The starting design is a 93-residue helical minibinder set against primosomal replication protein N from Pseudomonadota.

Target sequence: MPDNRVVLSGQIVALDPLRFTPAGIPALNLTLGHRSKQVEAGMEREVECEVNVMAMGDLAQQTSRCKIGDGLNVQGFLAKKSRNSSHLVLHANRIELTDSYS

Starting binder sequence: MKEEKKRELLELFRENGIDPDDPDSVFDGYGFEKFEVFLEIVKRLFPELYEELIRARRRIVEELVEEGGVKDQEELDREVAKRFHNMVMRYIQ

Predicted starting complex, target first:
């Protein structure tokens, strides 16, 4: 089984209302803003990006209580936003609230 | 049911990439771009039909699970969305 595992920390910069899939499963879309310093080819570089995150089920319901500005650590996998889109969404399977990172 | 509302629904569907002749066009993943628009159009133009879709959802899910052909959650959602599309098109014919 090929790996598709992403771990990303950041702050909520946009938070959609809780929605429900056609089958009635809770779903939550949010945008996670990330800023860090990383090492690439032996040299330090700054990284700044915004990543779309989607959660489903109990995780979506729990995370919907968060606010813009809250820190999160998100684990999940990448998939296309839609079949014909090149845009990626991080599908979360674990989300933890953090205050240790601004 | 007014002829103008039927025509308006079909125009809005086509403008938003929802093909009246293809039930598969309503759901393309969890961005909710097409499915949410589909529901908003139906709710605006035919609110009683919208309420019927919501009421029927549990039964549709139970039927699809009982049939045993659904492999995962995304396929279940796609099939439910197709059922909603079929119900709408049958209603406005």
């Amino acid at each position: 089984m090929p790996d598709n595992r992403v771990v990303l920390s950041g702050q909520i910069v946009a938070l959609d209302p809780l929605r429900f899939t056609p089958a009635g499963i809770p779903a939550l879309n949010l945008t996670l803003g990330h800023r860090s310093k990383q090492v690439e080819a032996g040299m330090e570089r700054e990284v700044e990006c915004e990543v779309n995150v989607m959660a489903m089920g109990d995780l979506a319901q729990q995370t919907s209580r968060c606010k813009i500005g809250d820190g999160l650590n998100v684990q999940g996998f990448l998939a296309k936003k839609s079949r014909n889109s090149s845009h990626l969404v991080l599908h979360a399977n674990r989300i933890e609230l953090t205050d240790s990172y601004s | 049911m007014k002829e103008e509302k039927k025509r308006e629904l079909l125009e809005l569907f086509r403008e938003n990439g929802i093909d009246p002749d293809d039930p598969d066009s309503v759901f393309d993943g969890y961005g909710f771009e097409k499915f949410e628009v589909f529901l908003e159009i139906v709710k605006r133009l035919f609110p009683e039909l919208y309420e019927e879709l919501i009421r029927a959802r549990r039964r549709i899910v139970e039927e699809l699970v009982e049939e045993g052909g659904v492999k995962d959650q995304e396929e279940l959602d796609r099939e439910v969305a197709k059922r909603f599309h079929n119900m709408v098109m049958r209603y406005i014919q």

Binder helices 3 and 4 gather around the target's T21–G24 turn, with D77 hydrogen bonding to target T21 and the backbone of A23. A binder loop lays F27, Y30 and F32 on the target, while helix 2 makes salt bridges from E33 to target K81 and from E36 to target R19. Every structure and effect described here comes from computation, not from measurement.

The first mutant is E36→D, in helix 2, where the glutamate packs against target R19 and pairs with its charge. For this variant, the predicted affinity improves, and it becomes the current lead. D36 gives up the packing but keeps the salt bridge, and binder Y30 gains a backbone hydrogen bond to target N29. A shorter acid may hold the same charge pair with less flexibility to lose.

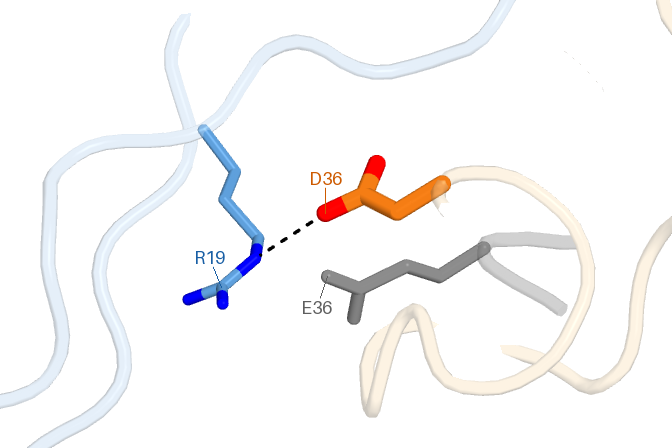
E36→D beside target R19, with the old side chain gray, the new one orange and the target blue. Here and below, any dashes link polar atoms that lie close in one sampled model; the text goes by what most predictions agree on, which may be fewer bonds.

Next comes F35→Y/Q73→L. F35 in helix 2 rests on target P22, while Q73 in helix 4 only grazes target T21, A23, I25 and M56. Binding is expected to increase relative to the current lead, so both mutations are kept. Y35 stays on P22, and L73 packs against I25, a plausible hydrophobic gain. The binder loop also resettles: D28 and G31 form backbone hydrogen bonds with target R83 and K81, and Y30 trades target M54 and N29 for H91. Either mutation could be responsible.

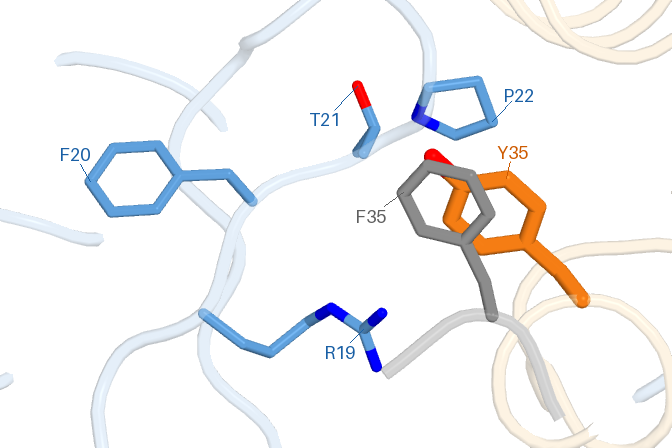
F35→Y with target R19, F20, T21 and P22.

E33→S/R57→A shortens two charged residues. E33 pairs with target K81, and R57 in helix 3 lies across target P22, A23 and G24. Predicted binding is diminished, and the current lead stays. S33 finds no steady partner and A57 hardly reaches P22, so the lost salt bridge, the lost packing or both may be the cost.

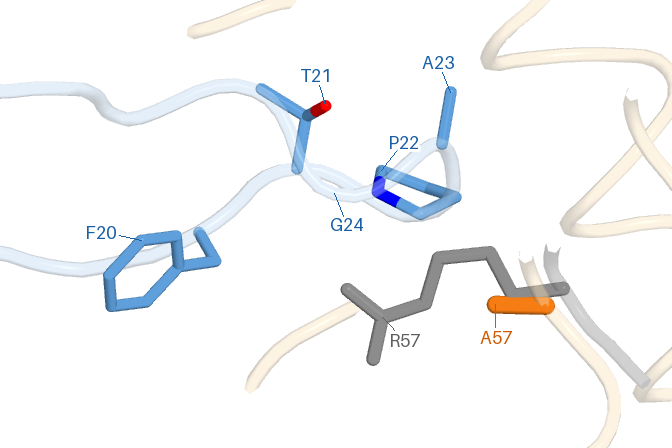
R57→A with target F20 through G24.

I54→F/G68→Y changes two helix 3 residues, neither in steady contact with the target. This variant shows improved binding in the model and takes over as the current lead. The new rings make no steady target contact either, though binder R57 exchanges its packing on target P22 for a hydrogen bond to the T21 backbone. The effect may be indirect, through the binder's own packing, but the contacts do not establish a cause.

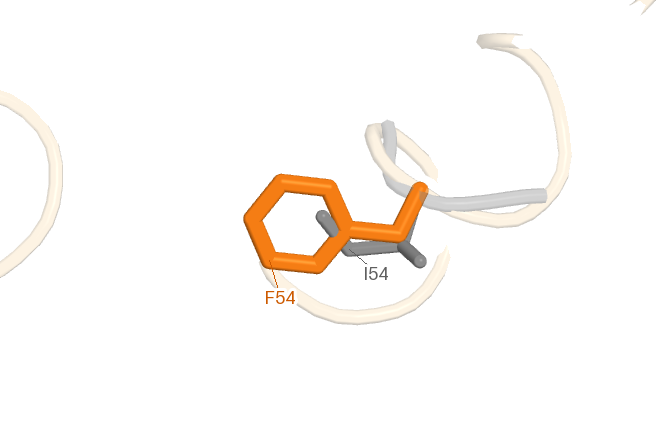
I54→F, with no target residue close enough to draw.

F27→M/G31→S alters the binder loop, where F27 packs on target P22 and G31 bonds backbone to backbone with target K81. The computed affinity declines, and the pair is dropped. M27 only brushes P22, and the backbone bonds from binder positions 28, 30 and 31 all disappear. Glycine may allow a loop shape that serine disfavors, although the lost ring could matter too.

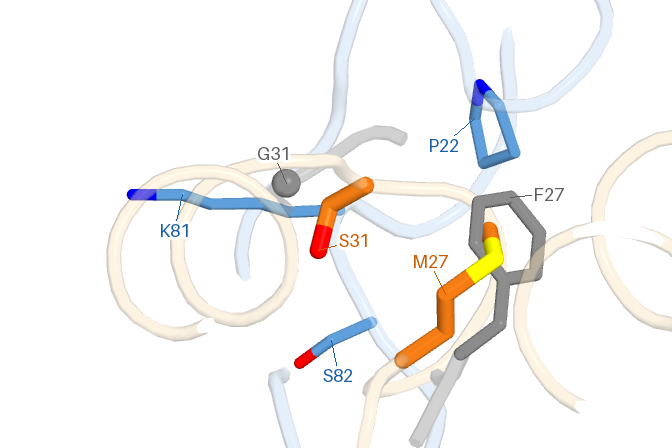
F27→M/G31→S with target P22, K81 and S82.

In F32→D/D36→Q, the loop residue F32 starts out against target R19 and T21, and D36 holds the salt bridge to R19. Binding is expected to fall below that of the current lead. D32 loses the packing and merely grazes target K81 and S82. Q36 touches R19 and hydrogen bonds to the target F20 backbone, but has no charge to offer. The bridge from binder E33 to K81 also breaks, and a new one from binder D28 to target R83 apparently cannot compensate.

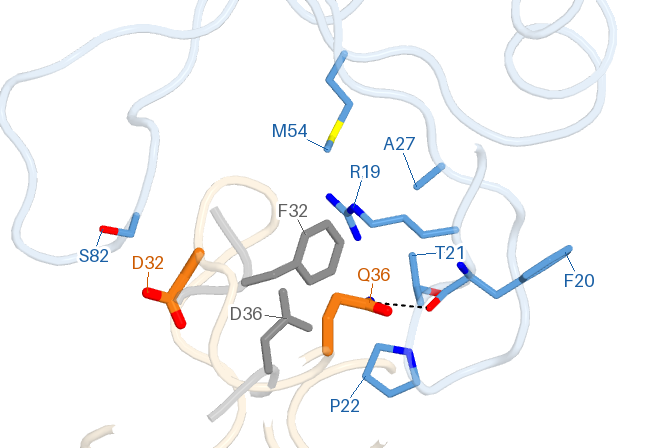
F32→D/D36→Q near target R19, F20, T21 and P22.

D28→Y/D77→Q replaces two aspartates. D28 makes a backbone bond with target R83, while D77 in helix 4 packs on target T21 and P22 and hydrogen bonds to T21 and the A23 backbone. Predicted binding is greatly diminished. Y28 packs on R83 without the backbone bond. Q77 keeps the bond to T21 but loses that to A23, and nearby binder L73 and V80 lose packing. The longer, neutral side chain may fit the turn poorly.

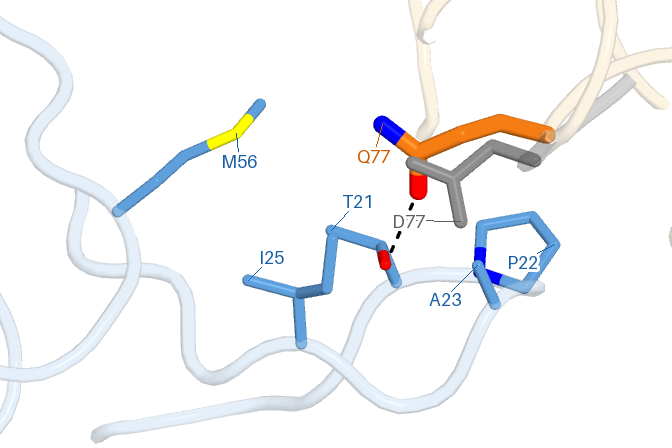
D77→Q with target T21, P22, A23, I25 and M56.

D28→Y/F32→D combines two loop mutations already seen, at the residues that meet target R83 and the R19–T21 stretch. This variant shows reduced binding in the model. Y28 now retains the backbone bond and packs on target R83 and N84, but D32 again leaves R19 and T21, and binder Y30 and E33 again lose their links to target K81. That repetition points toward F32→D, without isolating it.

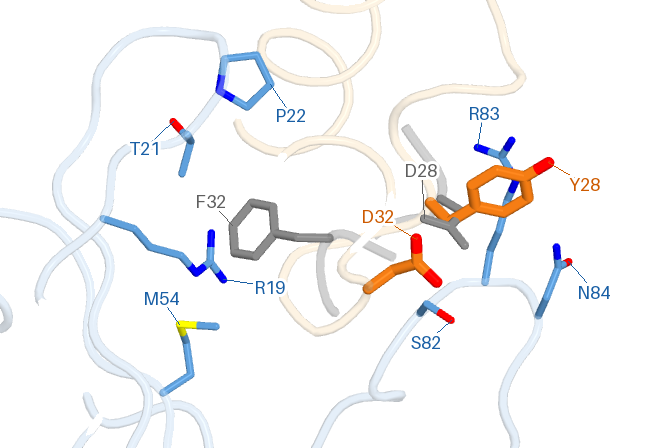
D28→Y/F32→D near target R19, T21, P22, R83 and N84.

V61→W/D77→T approaches the turn from two helices: V61 in helix 3 touches target A23, and D77 supplies its hydrogen bonds. The predicted affinity declines sharply. The model cannot place this binder with confidence, so the new contacts are unknown. A bulky tryptophan might crowd the turn, and threonine might fail to replace the carboxylate.

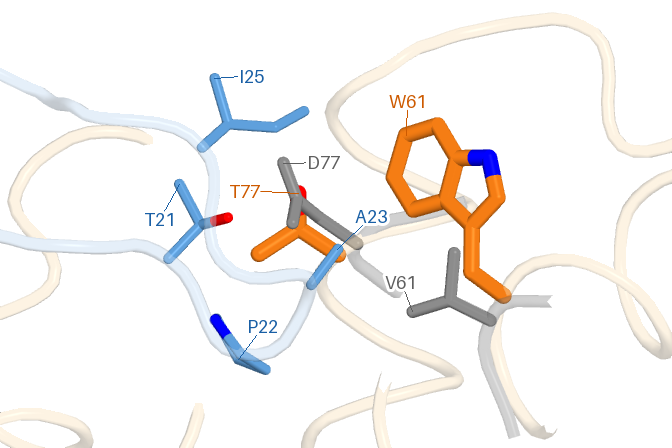
V61→W/D77→T with target T21, P22, A23 and I25.

With D28→E/E33→Y, the contacts in question are D28's backbone bond to target R83 and E33's salt bridge to target K81 and hydrogen bond to S82. Binding is expected to drop far below that of the current lead. E28 preserves the backbone bond, whereas Y33 has no steady target contact. As with E33→S, losing the acid opposite K81 is a likely contributor.

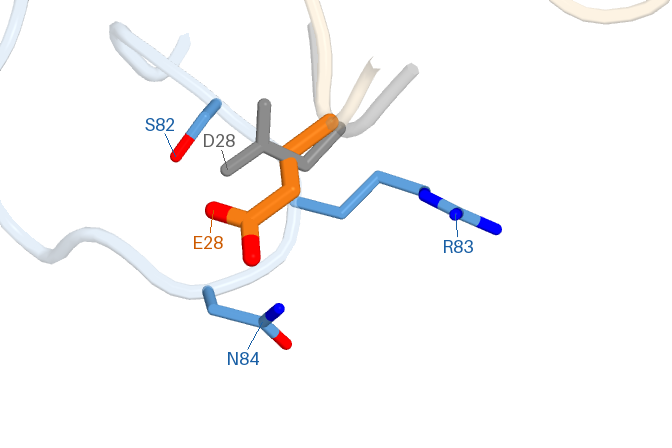
D28→E with target S82, R83 and N84.

F32→L/F84→M removes two aromatic rings, one on target R19 and T21, the other in helix 4 at the fringe of target P22. Modelled binding is diminished. Both replacements keep the same partners, though binder R57 loses its bond to the T21 backbone. The contacts explain little here; a flat ring may simply fill the space at position 32 better.

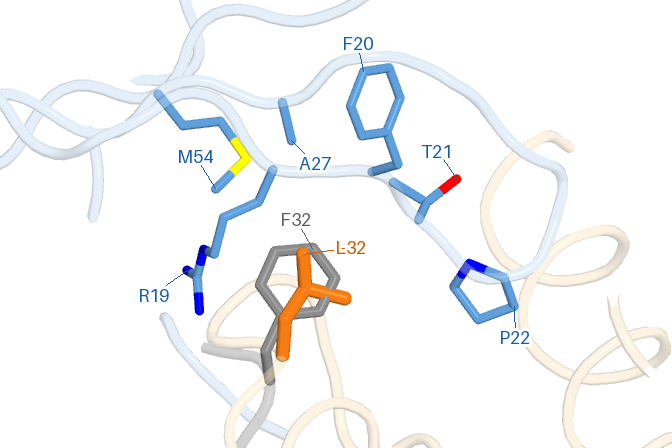
F32→L with target R19 through P22, A27 and M54.

D77→L/A81→M changes helix 4, where D77 hydrogen bonds to the turn and A81 sits against target P22. The variant shows much weaker predicted binding. Leucine cannot make those hydrogen bonds and scarcely touches the turn. M81 still meets P22, but binder F27 loses it, and binder Y30 comes off target T21 and M56. Missing polar contacts and added bulk could both contribute.

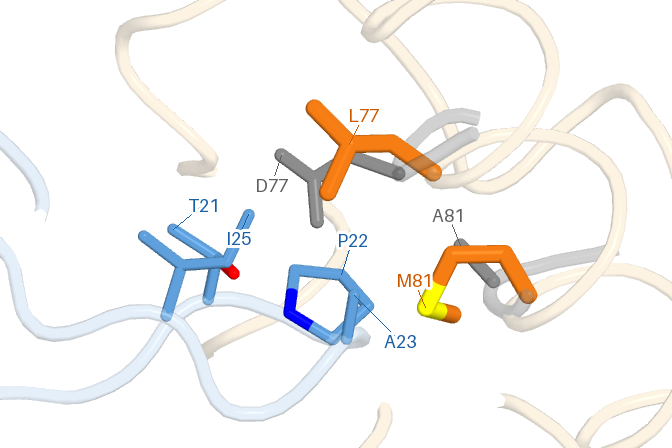
D77→L/A81→M with target T21, P22, A23 and I25.

D77→E/V80→Y lengthens that same acid and enlarges V80, which packs on target P22 and A23. The computed affinity falls steeply. E77 keeps the hydrogen bonds and Y80 keeps the valine's partners, yet binder F27 leaves P22 and binder Y30 loses target T21 and K81. Larger side chains here may push the binder loop out of position, even with the charge conserved.

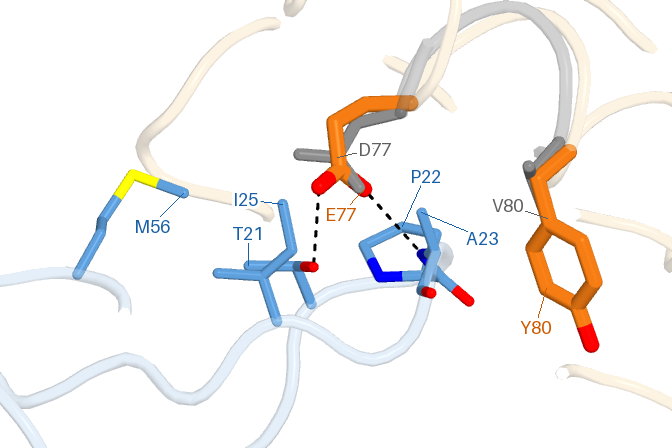
D77→E/V80→Y with target T21, P22, A23, I25 and M56.

Y35→F/D36→N restores the original ring on target P22 and swaps the acid paired with target R19 for its amide. Binding is expected to decrease greatly relative to the current lead. F35 still packs on P22, but N36 has only a glancing contact with R19. Since asparagine is about the size of aspartate, the missing charge is the natural suspect, though the tyrosine hydroxyl is gone too.

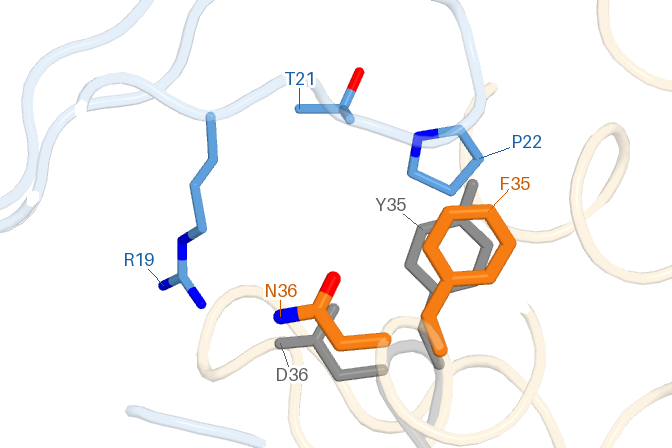
Y35→F/D36→N with target R19, T21 and P22.

D36→R/V61→L reverses the charge facing target R19 and enlarges the valine on target A23. Predicted binding is strongly diminished. L61 maintains its contact, but R36 puts a positive charge close to R19, and binder F32 no longer packs on that arginine. Repulsion is the likely problem, consistent with the other mutants lacking an acid at 36.

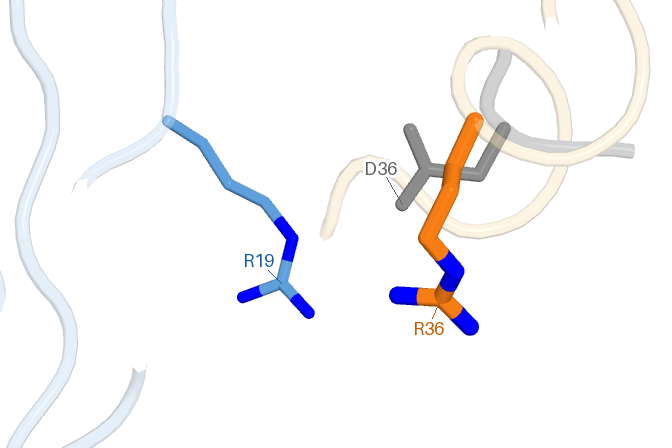
D36→R beside target R19.

Y30→H changes a loop residue that packs on target T21, M56 and H91 and bonds through its backbone to target K81. This variant shows greatly reduced binding in the model. H30 retains only the M56 contact. With no accompanying mutation, the loss belongs to this position; the smaller, more polar ring probably cannot span the same surface.

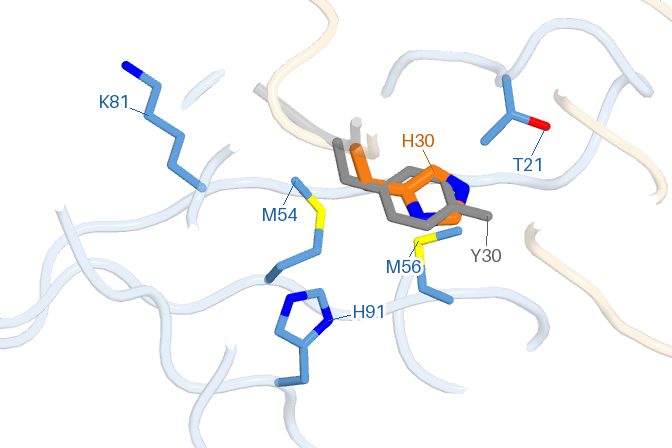
Y30→H with target T21, M54, M56, K81 and H91.

D24→A trims a binder loop residue that only skims target R83. The predicted affinity holds about steady, and the current lead is retained. A24 makes no steady target contact, suggesting that the aspartate contributes little.

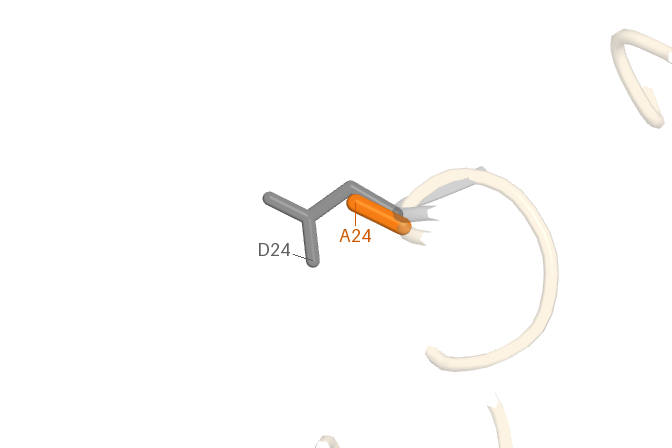
D24→A, with no target residue close enough to draw.

The best design overall therefore carries F35→Y/E36→D/I54→F/G68→Y/Q73→L. Its interface is modelled with confidence, and it is predicted to bind far better than the starting design.

Final binder sequence: MKEEKKRELLELFRENGIDPDDPDSVFDGYGFEKYDVFLEIVKRLFPELYEELFRARRRIVEELVEEYGVKDLEELDREVAKRFHNMVMRYIQ

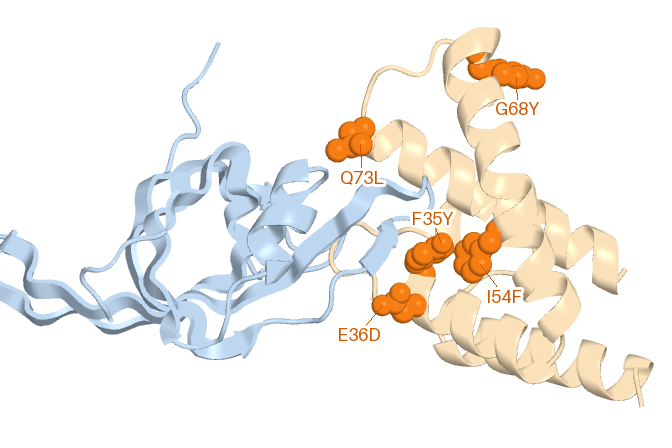
The final complex, with the target pale blue, the binder pale orange and the mutated side chains as orange spheres.

The predictions favor a binder that closely cups the target's T21–G24 turn. Aspartate at binder position 77 supplies the hydrogen bonds, with compact V61, V80 and A81 around it, F27 and Y35 on target P22, and R57 along the turn. On the flanks, they favor a short acid at 36 for target R19, glutamate at 33 for target K81, and a binder loop with tyrosine at 30, glycine at 31 and phenylalanine at 32. Leucine at 73, against target I25, and aromatic residues at 54 and 68, away from the interface, accompany predicted gains, while position 24 appears tolerant.

The predictions disfavor removing or reversing the charges opposite target R19 and K81, adding bulk around the turn, replacing D77 and shrinking the loop's rings. Most of these lessons rest on paired mutations, so the clearest individual preferences are aspartate over glutamate at 36 and tyrosine over histidine at 30.